The target is a methyltransferase type 11 domain-containing protein from Caldiarchaeum subterraneum.

Target sequence: MLIIGGANIAADLVKQLGLSEAHVADDDSQSLQNLSTTSSTVKITPVYTRVIERLVELPSTTFDTVVAFYSLERALNKRAFMTEARRLLKQGGKLIVLTHVRGFLRRRGLSKTELDKLLATHGFKLVERIQKGGDALCVLLKE

Starting minibinder sequence: MSDEEEERILRERERRFAARALILAARLASSDDPSERERIRQELDIAIHAMDELRRELRRLRRRR

Structure prediction before any mutation:
């Protein structure tokens, strides 16, 4: 599993999923450093990057699952983010996106139209979309 | 309880619900059973709603300072 963003939740996620290993890519160097010092039985590989849509050190078709934890909205080039996530996934792999969605009560995040377009145009099948309040959770399948 | 401690508790709770939401999403993506999928969707709705409410509390706490 690759987690893009969410260095602060990676340990909980890995533990509750029973994973033996995970990669965590983020620009939060302190949270990534904390992960490196806590891994004794689970291998967590930190990947520091200021450009989350470019993970050049990670090989193509490596991961069964990629998680975007409030990271798609932070990417300067959101189309490149989706293409990079697809590159990193094995065939039949899953992309899980958790993102803020702009609305009347929330002024930050992706617009609904922008999110819809990103989900539809990068070689993914949308399997599930759940939106509650100002958050959207999307499950996509690499076809 | 200080505002700093209250903020720390609220952020910890938000992180736990976010982790739960991702776990449920991973199970949903792997399930072919319509009944199981519907139960997972209901739990996801609860977790995401709880996260949104905690963020509202964090914003209110920050405005008081």
């Amino acid at each position: 599993m690759l987690i893009i963003g969410g260095a602060n939740i990676a340990a909980d996620l890995v533990k509750q999923l029973g994973l033996s290993e995970a990669h965590v890519a983020d620009d939060d160097s302190q949270s990534l450093q904390n992960l490196s010092t806590t891994s004794s039985t689970v291998k967590i590989t930190p990947v520091y990057t200021r450009v989350i849509e470019r993970l050049v050190e990670l090989p193509s078709t490596t991961f069964d699952t990629v998680v975007a934890f409030y990271s798609l909205e932070r990417a300067l080039n959101k189309r490149a983010f989706m293409t990079e996530a697809r590159r990193l996934l094995k065939q039949g792999g899953k992309l899980i996106v958790l993102t803020h969605v702009r609305g009347f009560l929330r002024r930050r995040g992706l617009s609904k139209t922008e999110l819809d377009k990103l989900l539809a145009t990068h070689g993914f099948k949308l399997v599930e979309r759940i939106q509650k309040g100002g958050d959207a959770l999307c499950v996509l399948l690499k076809e | 309880m200080s505002d700093e401690e209250e903020e720390r508790i609220l952020r910890e709770r938000e992180r736990r619900f976010a982790a739960r939401a991702l776990i449920l999403a991973a199970r949903l993506a792997s399930s072919d059973d319509p009944s199981e999928r519907e139960r997972i969707r209901q739990e996801l709705d609860i977790a995401i709603h709880a996260m949104d409410e905690l963020r509202r509390e964090l914003r209110r706490l920050r405005r008081r300072r």

All structures and binding outcomes here come from computational prediction, and none has been measured.

The first mutant changes the binder's A to Q at position 25, and the modelled interface deteriorates sharply. In the parent (the best design so far), A25 sits in the first helix with its methyl group against the target's I96 and L137. With glutamine there is no reliable binding pose to inspect. A likely reason is that this hydrophobic spot has too little room for a longer side chain.

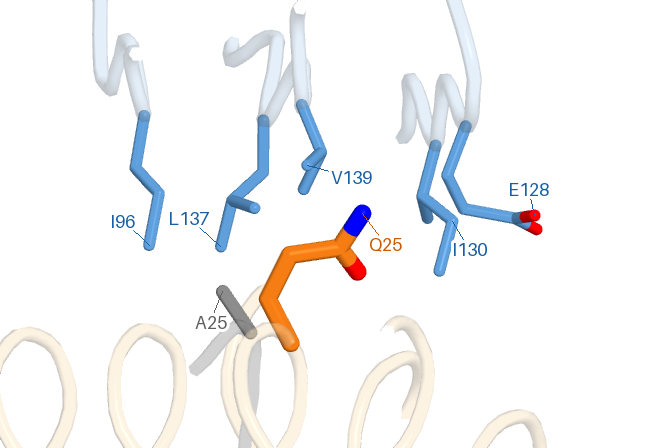
A to Q at binder position 25, with the old side chain in gray, the new one in orange, and target residues I96, E128, I130, L137 and V139 in blue. In every panel, a dashed line is a polar contact in that particular model; the discussion ignores those that don't recur across predictions.

Changing A to Q at position 18, also in the first helix, gives a large predicted gain. Alanine reaches only the target's F69, whereas glutamine also lies against Y70 and L98. Elsewhere, the binder's I23 and A26 pick up target L13 and L17, while a few contacts from the second helix shift or disappear. The longer side chain probably fills space that alanine leaves empty beside F69. This mutant becomes the parent.

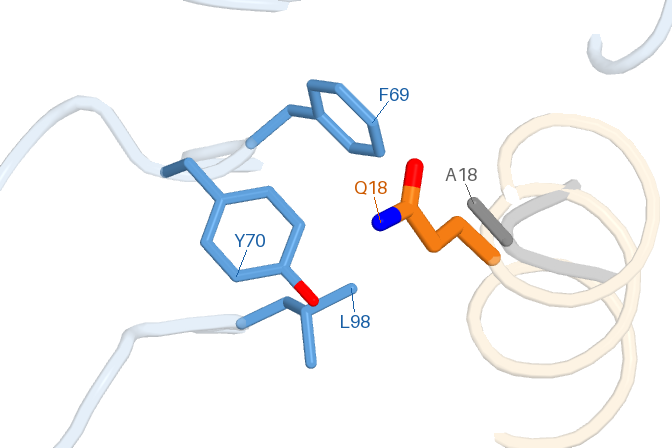
A to Q at binder position 18, shown with target F69, Y70 and L98.

L to Y at position 22 is computed to be strongly unfavorable. The parent's leucine extends from the first helix into a hydrophobic patch formed by target V67, F69 and L98. The tyrosine mutant cannot be placed on the target with confidence, which suggests that a rigid ring tipped with a hydroxyl fits poorly where the flexible leucine sits.

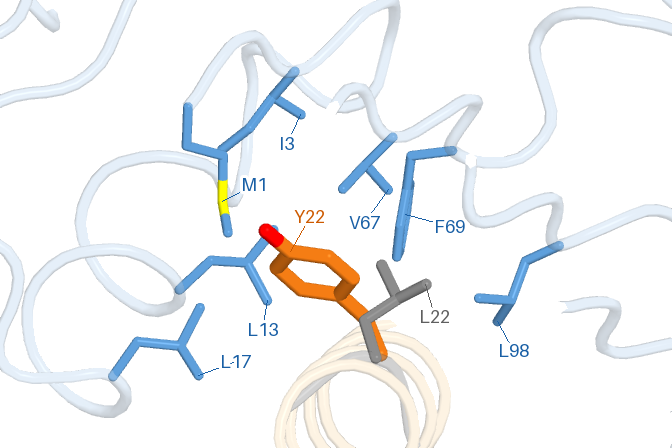
L to Y at binder position 22, with nearby target residues including L13, V67, F69 and L98.

With L to E at position 22, the result is a large predicted loss. Glutamate keeps the contact with target F69 but gives up V67 and L98. The rest of the binder shifts too: Q18 leaves target F69 and A25 leaves I96, and new contacts such as a hydrogen bond from R55 to target H100 do not compensate. Glutamate is close to leucine in size, so the likely cost is putting a charge among nonpolar side chains.

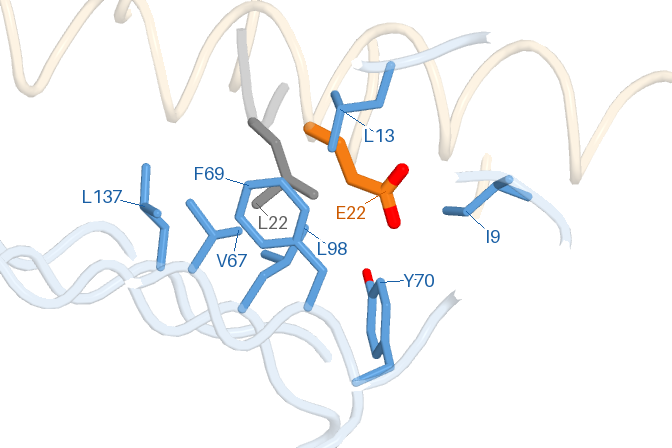
L to E at binder position 22, amid target residues including V67, F69 and L98.

Next comes Q to I at position 18, which leaves the modelled interface about as good as before. Isoleucine touches target F69 but not Y70 or L98. The binder's R15 gains a salt bridge to target D12 and A19 meets Q16 and L17, while L22 loses F69 and L98. Since a polar and a nonpolar residue do similarly well, the advantage over alanine may come from bulk more than from glutamine's amide or its particular contacts. The parent keeps Q18.

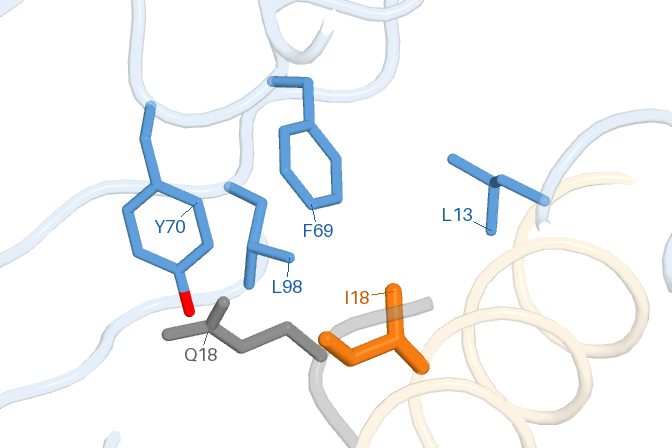
Q to I at binder position 18, beside target L13, F69, Y70 and L98.

The modelled interface improves with I to L at position 48, in the second helix. Isoleucine rests against I130, K132 and L137 on the target's strands, and leucine keeps I130 and K132 while losing L137, so the contacts do not explain the gain. Leucine generally suits a helix better than the beta-branched isoleucine, which may contribute. L48 is carried forward alongside Q18.

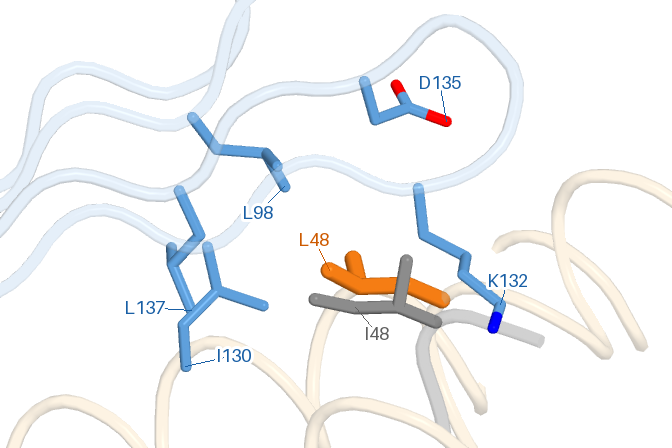
I to L at binder position 48, with target L98, I130, K132, D135 and L137.

A to S at position 29 makes little predicted difference. Alanine, near the end of the first helix, lies against target K94. Serine keeps that contact and adds a hydrogen bond involving the backbone, while the salt bridge between binder D45 and target K132 disappears. Either small residue seems acceptable next to this lysine, and the parent retains alanine.

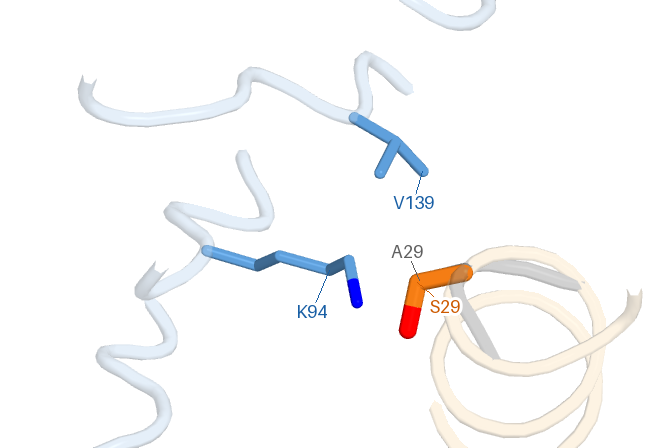
A to S at binder position 29, next to target K94 and V139.

Swapping R to S at position 55 is computed to be roughly neutral. This arginine in the second helix forms a hydrogen bond to target Y70 and a salt bridge to D135, but it also sits near the target's positively charged R106. Serine gives up all of that and forms a hydrogen bond to R106, and binder D52 loses touch with target G133. Relief from charge repulsion may offset the lost attractions. The mutation is not kept.

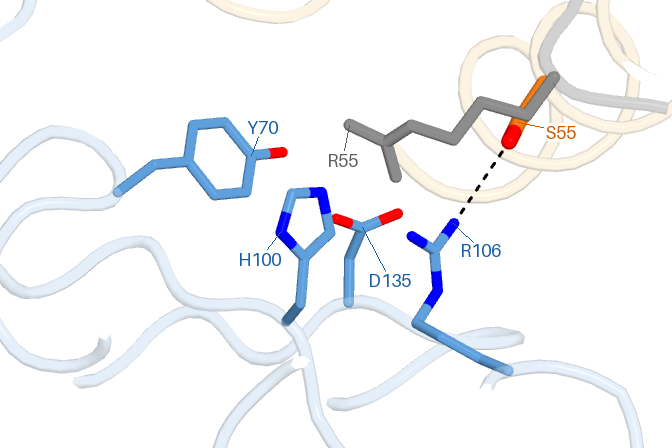
R to S at binder position 55, shown with target Y70, H100, R106 and D135.

A large predicted loss follows from A to Y at position 25. Tyrosine keeps alanine's contacts with target I96 and L137 and even reaches V139. Around it, however, binder L28 comes away from target E128, A29 from K94, and L44 from L137. The ring appears to prop the two proteins apart. Together with the glutamine mutant, this points to a tight size limit at position 25.

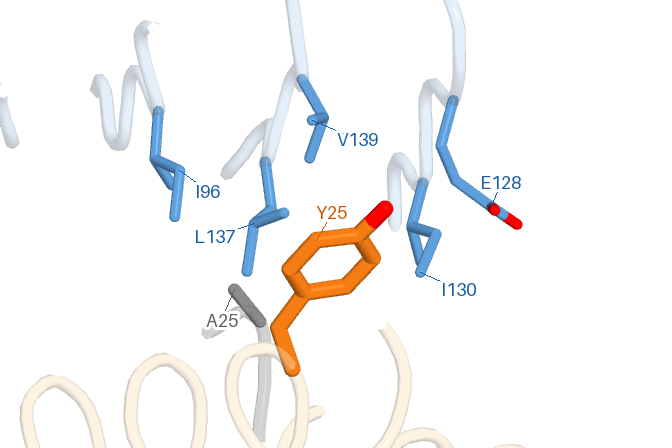
A to Y at binder position 25, among target I96, E128, I130, L137 and V139.

For L to V at position 28, the prediction hardly moves. Both side chains lean from the first helix against target E128. Binder S30 gains a hydrogen bond to target K94, while Q18 loses Y70. The shorter valine seems sufficient for this contact but offers no advantage, so L28 stays.

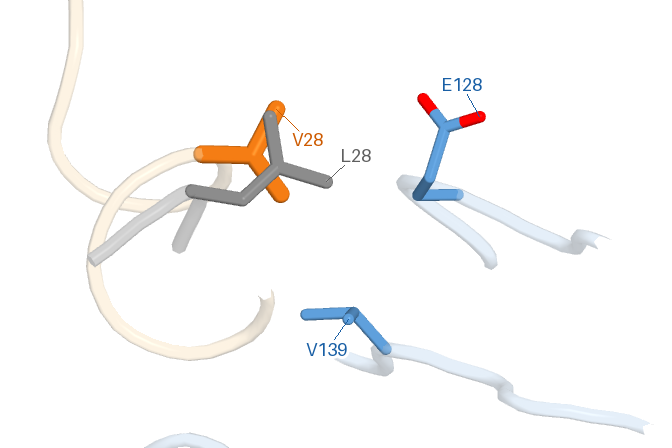
L to V at binder position 28, near target E128 and V139.

D to A at position 45 brings neither a clear predicted gain nor a loss. The aspartate, in the second helix, lies along target K132 and forms a salt bridge with it, whereas alanine only grazes the lysine. Binder R55 also moves out of range of target R106. Surface salt bridges often contribute little because water competes for both charges, and that may apply here. The parent is unchanged.

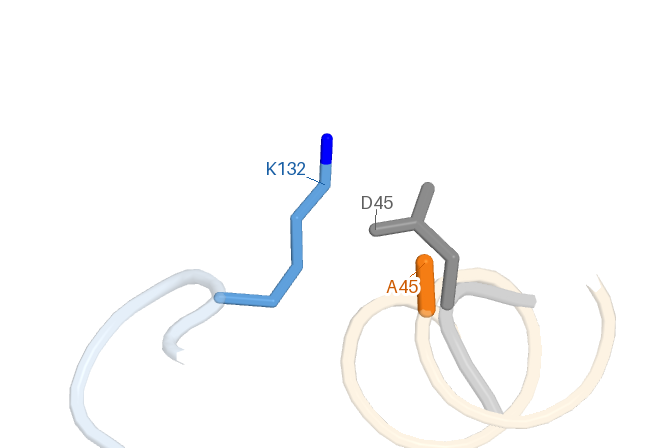
D to A at binder position 45, opposite target K132.

The computed outcome is also level for R to K at position 37, early in the second helix. Arginine forms a salt bridge with target E128, while lysine keeps the positive charge but makes only marginal contact. This pairing looks dispensable, perhaps because binder R41 can pair with the same glutamate. R37 remains.

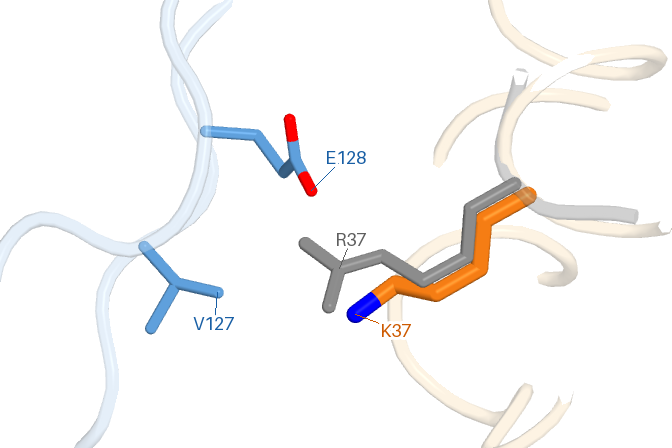
R to K at binder position 37, with target V127 and E128.

Changing R to H at position 55 has no appreciable effect on the prediction. Histidine drops arginine's bonds to target Y70 and D135, and instead rests against R106 and forms a hydrogen bond to the backbone of L105. Elsewhere, binder D45 loses its salt bridge to target K132, and R59 is no longer close to R106. Arginine, serine and histidine each find different partners, so this loop region seems to accept a range of polar side chains. The parent keeps arginine.

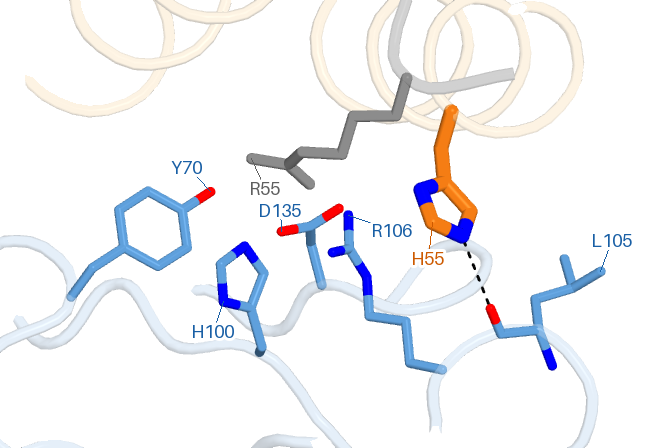
R to H at binder position 55, shown with target Y70, H100, L105, R106 and D135.

A to I at position 19 is computed to be favorable. Alanine, in the first helix, scarcely reaches target L13, while isoleucine settles against both I9 and L13. Binder Q18 loses target Y70 and L22 loses L98, but covering more of this hydrophobic surface apparently outweighs those changes. The new parent carries Q18, I19 and L48.

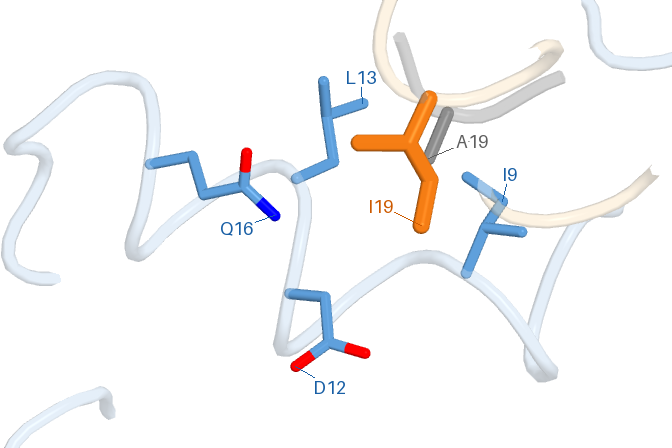
A to I at binder position 19, beside target I9, D12, L13 and Q16.

On this parent, D to A at position 45 again leaves the modelled interface essentially unchanged. The salt bridge to target K132 goes, and alanine only brushes I130 and K132. Getting the same result in both backgrounds supports the idea that this charge pair adds little. The mutation is not carried forward.

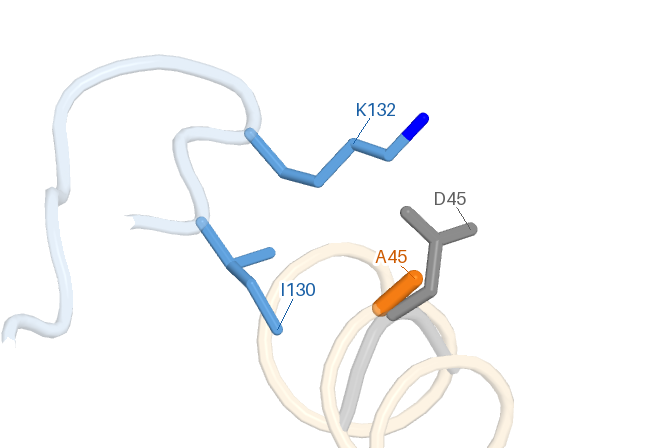
D to A at binder position 45, with target I130 and K132.

With L to W at position 22, the modelled interface deteriorates badly. Leucine in this parent contacts target L13, V67 and F69. Tryptophan keeps L13 and V67 but trades F69 for M1, and binder A25 is displaced from target I96. New contacts from binder Q18, A29 and R37 do not make up for it. Taken with tyrosine and glutamate, this suggests the site needs both nonpolar character and a size close to leucine's.

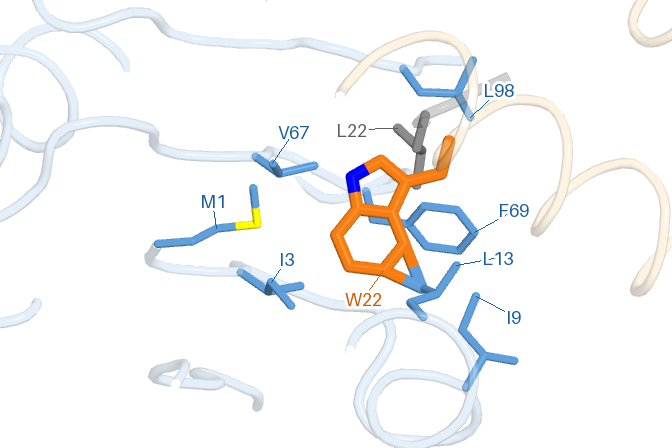
L to W at binder position 22, with target residues including M1, L13, V67 and F69.

L to I at position 44 comes out about even with the parent in the prediction. Both side chains reach from the second helix to target I130 and L137, and the only other change is a hydrogen bond from binder S30 to target K94. This patch seems to accept either isomer, and L44 is retained.

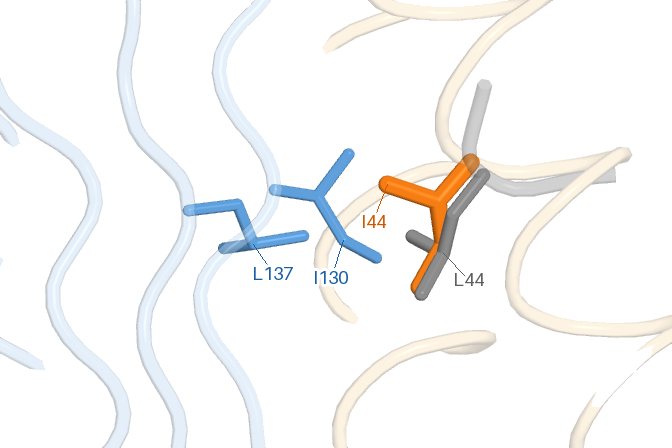
L to I at binder position 44, against target I130 and L137.

The best design overall combines A to Q at position 18, A to I at position 19 and I to L at position 48. It shows a large predicted gain over the start, and its interface is modelled with confidence.

Final sequence: MSDEEEERILRERERRFQIRALILAARLASSDDPSERERIRQELDIALHAMDELRRELRRLRRRR

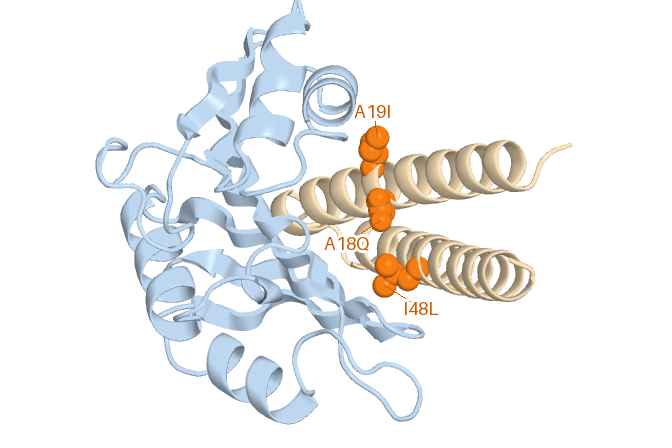
The final complex, with the target in pale blue, the binder in pale orange, and the side chains that differ from the start as orange spheres.

For this target, the predictions favor a close hydrophobic fit along the binder's first helix. Position 22 does best with leucine against target L13, V67 and F69, and position 25 with a small alanine against I96 and L137. Nearby there is room to add bulk: glutamine or isoleucine at 18 beside target F69, and isoleucine at 19 against I9 and L13. In the second helix, the predictions favor aliphatic residues over the target's strands, with leucine or isoleucine at 44 on I130 and L137, and leucine over isoleucine at 48 on I130 and K132.

Binder positions 28, 29, 37, 45 and 55 tolerate the mutations tried, and the salt bridges from 37, 45 and 55 can each be lost at little predicted cost. Binder R15, I23, R41 and D52 also contact the target, but their preferences are untested. What the predictions disfavor most is an aromatic ring or a negative charge at 22 and a large side chain at 25, even one that touches more of the target.